The target is a bacterial dTTP/UTP pyrophosphatase.

Target sequence: MKEALILASASPRRRELLAGLGLRFQIVPSRVEEPPIGDHPDEGVRALAASKAREISTRFPEAWVLAADTIVVLGGKVFGKPADEKDAEEMLRQLSGRTHEVLTAVSLAHRGRGFFQTQAVRTQVSFRDLKDGEIRAYVKTGEPMDKAGAYGIQGVGAFLVQRVHGSYTNVVGLPLAETVDLLMKHGVIEPSA

Starting minibinder sequence: SEEDKEEAYASIEEMAKYLYIEEGEEPTEEQVDELYAEFRKAVLAGDRAGFEALFDKAFDKAIERNAGTDEEYPPLARDELWEKLKKASQ

A model of the two together, with the target as the first chain:
Amino acid sequence: MKEALILASASPRRRELLAGLGLRFQIVPSRVEEPPIGDHPDEGVRALAASKAREISTRFPEAWVLAADTIVVLGGKVFGKPADEKDAEEMLRQLSGRTHEVLTAVSLAHRGRGFFQTQAVRTQVSFRDLKDGEIRAYVKTGEPMDKAGAYGIQGVGAFLVQRVHGSYTNVVGLPLAETVDLLMKHGVIEPSA
Amino acid sequence: SEEDKEEAYASIEEMAKYLYIEEGEEPTEEQVDELYAEFRKAVLAGDRAGFEALFDKAFDKAIERNAGTDEEYPPLARDELWEKLKKASQ
Repeated sequence: MKEALILASASPRRRELLAGLGLRFQIVPSRVEEPPIGDHPDEGVRALAASKAREISTRFPEAWVLAADTIVVLGGKVFGKPADEKDAEEMLRQLSGRTHEVLTAVSLAHRGRGFFQTQAVRTQVSFRDLKDGEIRAYVKTGEPMDKAGAYGIQGVGAFLVQRVHGSYTNVVGLPLAETVDLLMKHGVIEPSA
Repeated sequence: SEEDKEEAYASIEEMAKYLYIEEGEEPTEEQVDELYAEFRKAVLAGDRAGFEALFDKAFDKAIERNAGTDEEYPPLARDELWEKLKKASQ
């Protein structure tokens, strides 16, 4: 890799996904404030990912900067990270037995090269019908508290999910197929033996 | 060379879309010519800071606008545009 790659995210899940490809990169979390995404989920998630990429690209103008933002959407309502356990339980009750969307925006920027692009990836996720007891038990694990929609598909929360239509890694937090295509297209990474 | 001029001009024409125009319209030839002249003046004067300020302004506007679409913003790299403007035909 000729130029540095920076992941502008504090998410352990995104770090692990990207590292799993054998890529070398630096982690520089964005300091951009993240206001609640309002009535336009696609626009909002794209704007946040772009804002993170812009902020880090200003500080590191000769690096490739990869940023992302993920939300859960059901019926037009955006589900962010729960404020507390009660909020997490309520989110899970609303998602129970229904199909929601996970929407991740991925932004790639390089200020010195004058390059910028954002892509958004949607994945449908269907939940089992959840009883109150299992919702409370899951929330007590603490796993929901740093995740959009109060759940994670990789850990204990895998049992919530009946079906995924789309990108599994998008549901985790970084759509790897689309991310790799973007990075390879622009020579950020090369195929290796 | 004339090839360097053509490549620099094409890149600056792309930048003009974000600096002068709201969505859905193309910049006028006069707007593109003025921006080209501004860039070239900075390069020929050795004004790297002024050149970078112009370049970065277009970049920041492109980020703001293109976040809402999948369209990429792919002008020439900053150093490449600088060198081509130095070498461009008069």

All structures and binding effects described here come from computation, and none has been tested by experiment.

With glutamate in place of the binder's Asp60 and valine in place of its Pro75, binding is expected to stay level with the starting design, our first baseline. Glu60, on the third helix, keeps aspartate's salt bridges to the target's Arg54 and Arg111 and also packs against Arg54. Val75, in the following loop, rests on the target's Gly114 as proline does. Elsewhere, the binder's Ala67 gains contact with the target while its Asn66 and Asp70 lose theirs. Neither substitution is kept.

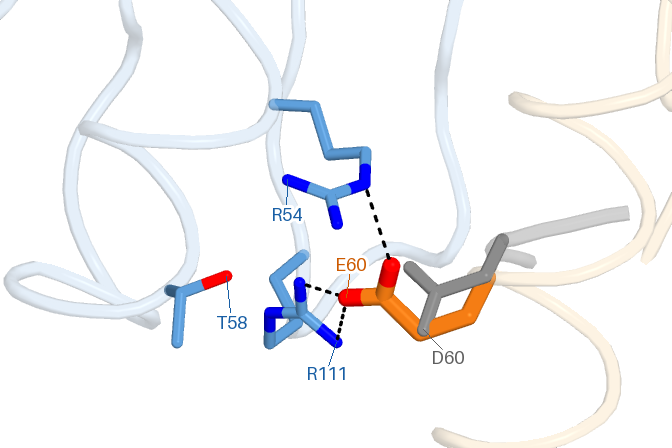
Glutamate in place of Asp60 near Arg54, Thr58 and Arg111, with the old side chain gray, the new one orange and target residues blue. These views use one predicted model apiece and draw its polar contacts as dashes; only those that persist from model to model count as bonds in the text.

Our model suggests that proline in place of the binder's Ala77 enhances recognition of the target. Both residues pack against the target's Arg113, so the contacts do not explain the gain. Proline restricts the backbone and may steady the loop just before the fourth helix. Pro77 joins the baseline.

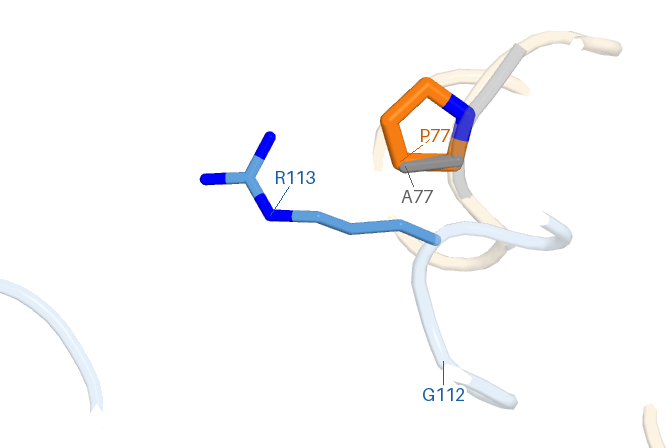
Proline in place of Ala77, beside the target's Gly112 and Arg113.

A design with leucine in place of Ile63 and alanine in place of Thr69 brings a large predicted loss in affinity. Leu63, on the third helix, meets the same target residues as isoleucine: Ala50, Arg54 and Phe116. In the loop, Ala69 loses threonine's backbone hydrogen bond to the target's Arg46 and only grazes the surface. The binder's Phe59 and Pro75 also lose some packing. This design alone cannot apportion the blame, and both substitutions are dropped.

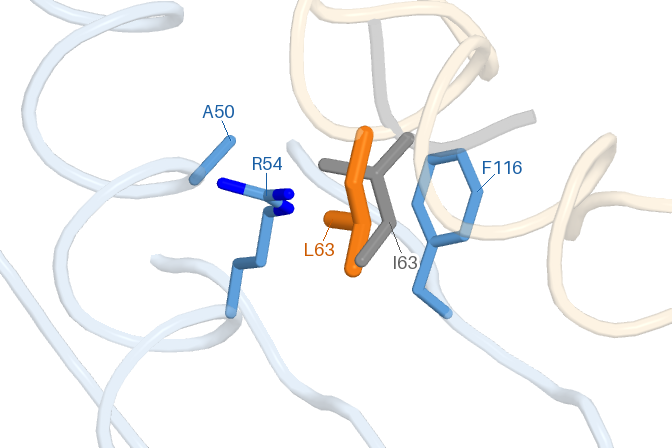
Leucine in place of Ile63, with the target's Ala50, Arg54 and Phe116.

Applied to the baseline, tyrosine in place of Phe59 is predicted to disfavor binding strongly. This third-helix phenylalanine lies against the target's His110, Arg111, Gly114, Phe115 and Phe116. Tyrosine keeps most of that packing and hydrogen-bonds to the backbone of His110 and Phe115. However, the binder's Asp60 loses its salt bridge to the target's Arg54, and its Thr69 and Asp70 lose their bonds to the target's Arg46. Accommodating the hydroxyl may shift this particular binder at the expense of those interactions. Phe59 stays.

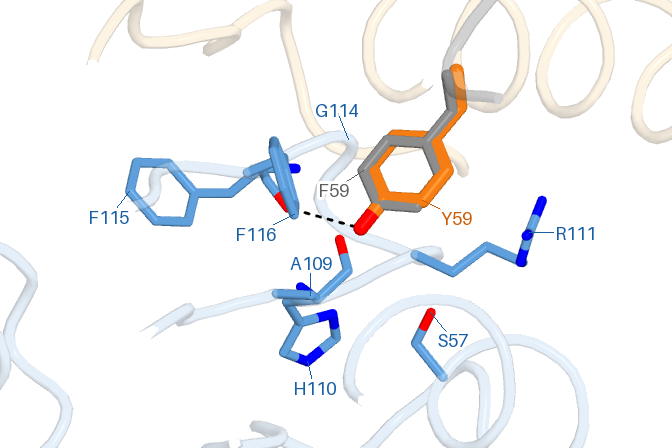
Tyrosine in place of Phe59, among the target's Ser57, His110, Arg111 and Gly114 to Phe116.

Once serine takes the place of the binder's Asp60, binding is expected to fall far below the baseline. Aspartate pairs with the target's Arg54 and Arg111, whereas the serine design cannot be placed on the target with confidence, leaving its contacts unknown. Since glutamate is tolerated in the first design, the likely requirement is a negative charge between the arginines. Asp60 is retained.

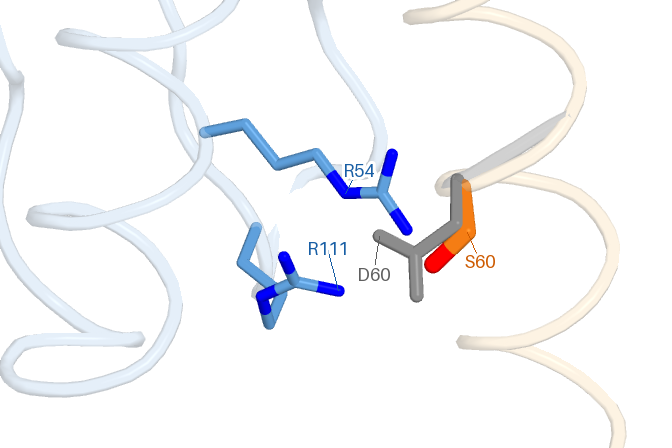
Serine in place of Asp60, overlaid on the earlier design's pose near the target's Arg54 and Arg111.

The model suggests that leucine in place of Ile63, now on its own, greatly hinders recognition of the target. Leucine again touches the target's Ala50, Arg54 and Phe116, but the binder's loop suffers despite some new packing on Phe116. Its Tyr73 loses a backbone hydrogen bond to that residue, its Glu72 loses a hydrogen bond to the target's His186, and its Pro75 leaves the target's Gly114. Leucine branches farther from the backbone than isoleucine, and that shape may fit poorly here. It could account for the earlier paired loss without Ala69, and it is discarded.

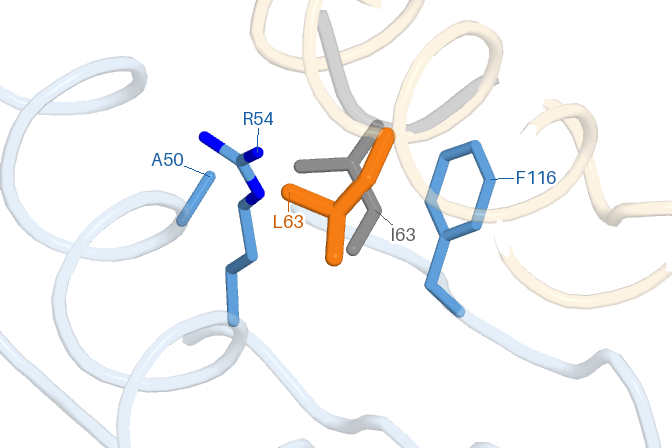
Leucine in place of Ile63 as a single substitution, facing the target's Ala50, Arg54 and Phe116.

Glutamine in place of the binder's Pro74 yields a large predicted gain in affinity. Proline only brushes the target's Gly114, while glutamine packs against the target's Phe115. The longer side chain can lie along the aromatic ring, and removing proline may let the loop settle against the target's strand. Although the binder's Phe59 loses contact with the target's Phe116, this design becomes the baseline.

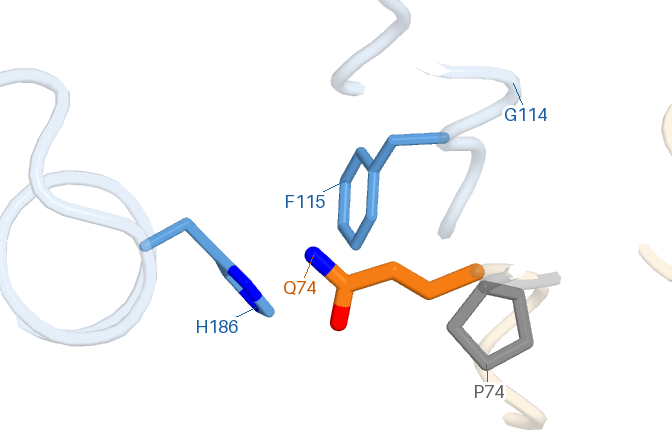
Glutamine in place of Pro74, near the target's Gly114, Phe115 and His186.

On this new baseline, tyrosine in place of Phe59 is predicted to be binding-neutral. It again hydrogen-bonds to the backbone of the target's His110 and Phe115, and it keeps phenylalanine's packing while adding Phe116. This time the salt bridges survive, and only a backbone hydrogen bond from the binder's Ala67 to the target's Arg46 disappears. The two tyrosine designs differ only at position 74, so the cost of a substitution appears to depend on its surroundings. Phe59 remains.

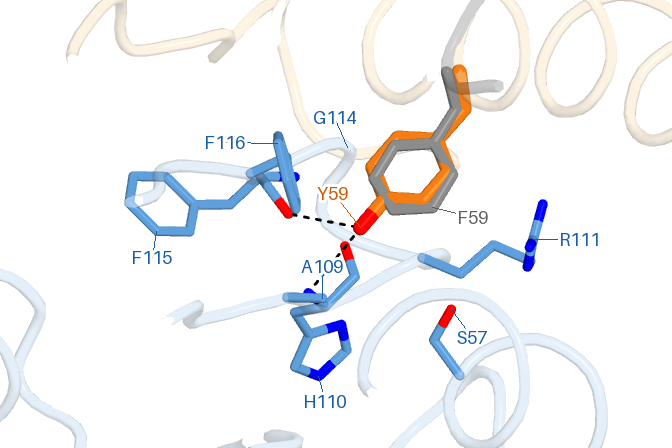
Tyrosine in place of Phe59 in the Gln74 design, with the target's Ser57, His110, Arg111 and Gly114 to Phe116.

With leucine in place of Phe59 and tyrosine in place of Pro75, binding is expected to decrease relative to the baseline. Leu59 still touches the target's Arg111 and Gly114 but no longer reaches His110 or Phe115. Tyr75 trades proline's packing on Gly114 for a hydrogen bond between the two backbones, and the binder's Tyr73 loses its packing there. Losing the broad ring at position 59 is a plausible cause, though the effects are not separated. Neither substitution is carried forward.

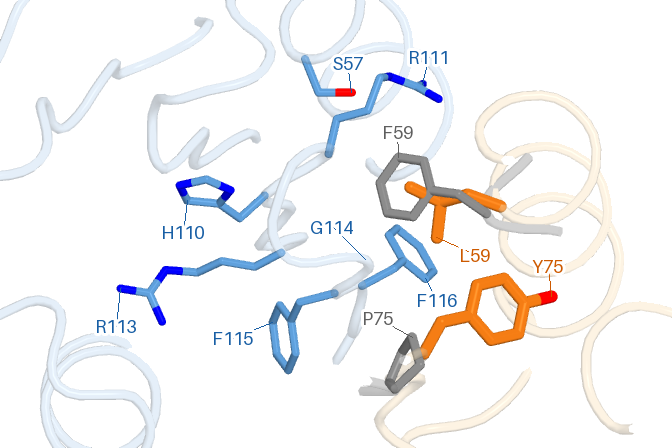
Leucine in place of Phe59 and tyrosine in place of Pro75, around the target's His110, Arg111 and Arg113 to Phe116.

Modeling suggests that asparagine in place of Phe55, together with lysine in place of Asp70, severely hinders recognition. On the third helix, Phe55 covers the target's Arg113 and Gly114, while the smaller, polar asparagine makes no lasting contact. In the loop, Asp70 forms a salt bridge with the target's Arg46 and a backbone hydrogen bond to its Gln117. Lysine loses both and brings a positive charge near the arginine. Either substitution could be responsible, and both are set aside.

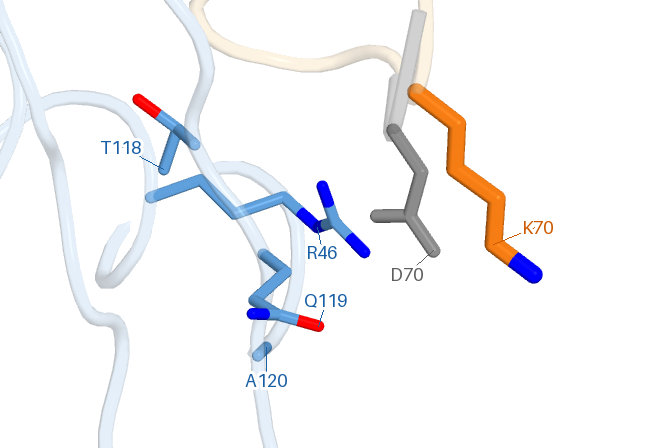
Lysine in place of Asp70, near the target's Arg46, Thr118, Gln119 and Ala120.

Tyrosine in place of Phe55, combined with glutamate in place of Lys87, gives essentially no change in predicted affinity. Tyr55 keeps an aromatic ring on the target's Gly114, gives up packing on Arg113, and hydrogen-bonds to the backbone of both. Position 87, on the fourth helix, makes no persistent target contact with either charge. The baseline is unchanged.

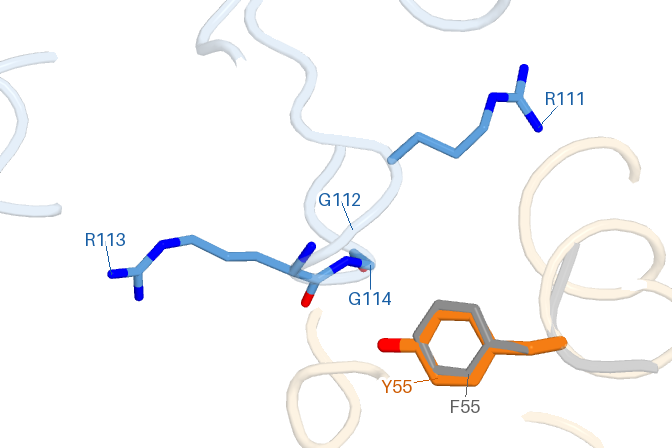
Tyrosine in place of Phe55, alongside the target's Arg111 to Gly114.

Applied together, valine in place of Ile63 and threonine in place of Pro75 are predicted to favor binding. Val63 preserves isoleucine's packing on the target's Arg54 and Phe116 and, unlike leucine, shares its branching next to the backbone. Thr75 replaces packing on the target's Gly114 with a hydrogen bond between backbones, plausibly using the amide hydrogen that proline lacks. Tyr75 makes that bond too, in a design predicted to bind less well, so the bond alone does not guarantee a gain. Neither substitution can be credited separately, and both enter the baseline.

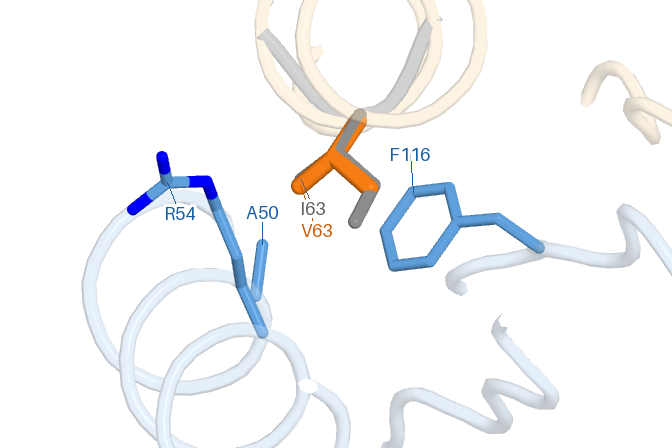
Valine in place of Ile63, with the target's Ala50, Arg54 and Phe116.

With isoleucine in place of the binder's Arg78, on the fourth helix, binding is expected to match the baseline. The salt bridge to the target's Glu62 disappears, but the packing and backbone hydrogen bond with its Gly112 persist. Elsewhere, the binder's Asp56 gains a salt bridge to the target's Arg111, and its Gln74 bonds to the backbone of the target's Arg113, which may compensate. Arg78 is kept.

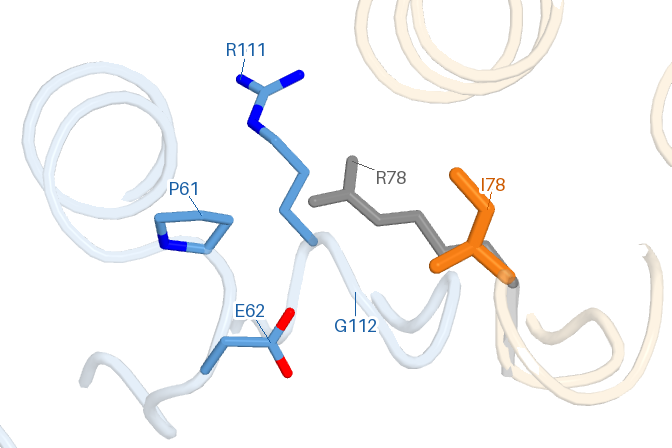
Isoleucine in place of Arg78, near the target's Pro61, Glu62, Arg111 and Gly112.

Our model suggests that glutamate in place of Gln74 has little effect on recognition. The similarly shaped glutamate also packs on the target's Phe115, and the binder's Glu72 regains its hydrogen bond to the target's His186. Shape and reach seem to matter more here than charge. Gln74 stays in the baseline.

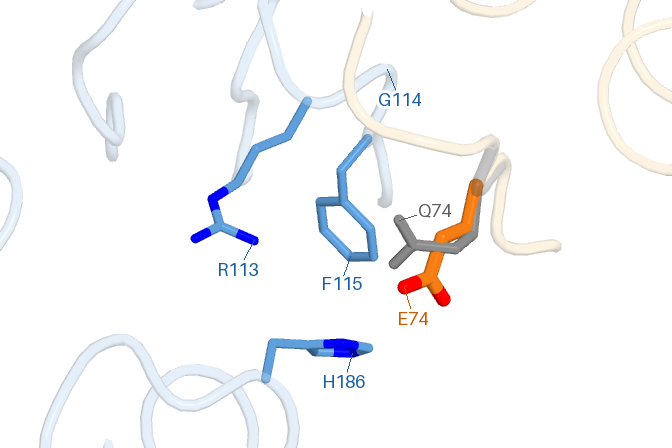
Glutamate in place of Gln74, beside the target's Arg113, Gly114, Phe115 and His186.

Histidine in place of Arg78 leaves predicted affinity about the same. A hydrogen bond replaces the salt bridge to the target's Glu62, while the packing and backbone bond with its Gly112 hold. Arginine, isoleucine and histidine all share those Gly112 contacts, suggesting that they matter more than the charge pair. Histidine is not adopted.

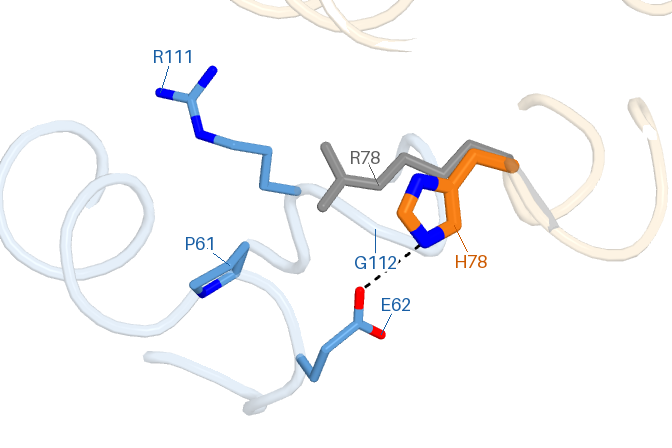
Histidine in place of Arg78, with the target's Pro61, Glu62, Arg111 and Gly112.

The best design overall carries Val63, Gln74, Thr75 and Pro77. Its interface is modeled with confidence, and it is predicted to bind far better than the starting design.

Final sequence: SEEDKEEAYASIEEMAKYLYIEEGEEPTEEQVDELYAEFRKAVLAGDRAGFEALFDKAFDKAVERNAGTDEEYQTLPRDELWEKLKKASQ

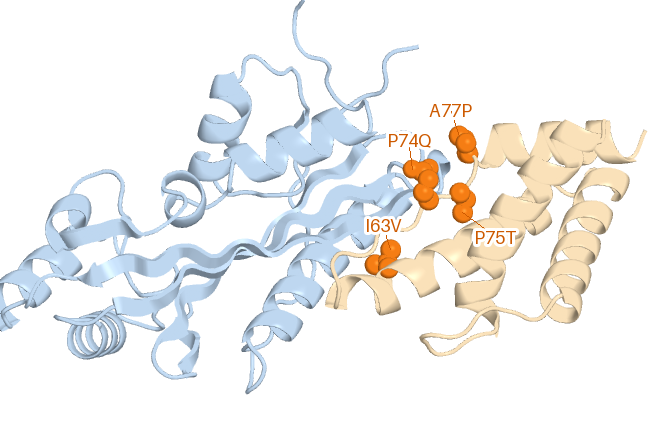
The final complex, with the target pale blue, the binder pale orange and the side chains that differ from the start shown as orange spheres.

For this target, the predictions favor a binder that covers the stretch from His110 to Gln117 and offers acidic side chains to nearby arginines. On the binder's third helix, they favor a carboxylate at position 60 for the target's Arg54 and Arg111, phenylalanine at 59, and valine or isoleucine at 63 against the target's Phe116. An aromatic ring at 55 and aspartate at 70, facing the target's Gly114 and Arg46 respectively, look worth preserving, though their losses are seen only together.

In the binder's loop, the predictions favor glutamine or glutamate at 74 against the target's Phe115, and proline at 77. The best design also has backbone hydrogen bonds from its Tyr73, Thr75 and Arg78 to the target's Phe116, Gly114 and Gly112, respectively, with the side chain at 78 fairly free to vary. The clearest things to avoid are serine at 60, leucine at 63 and proline at 74. Tyrosine at 59 offers no predicted advantage and, with Pro74 present, carries a large predicted cost.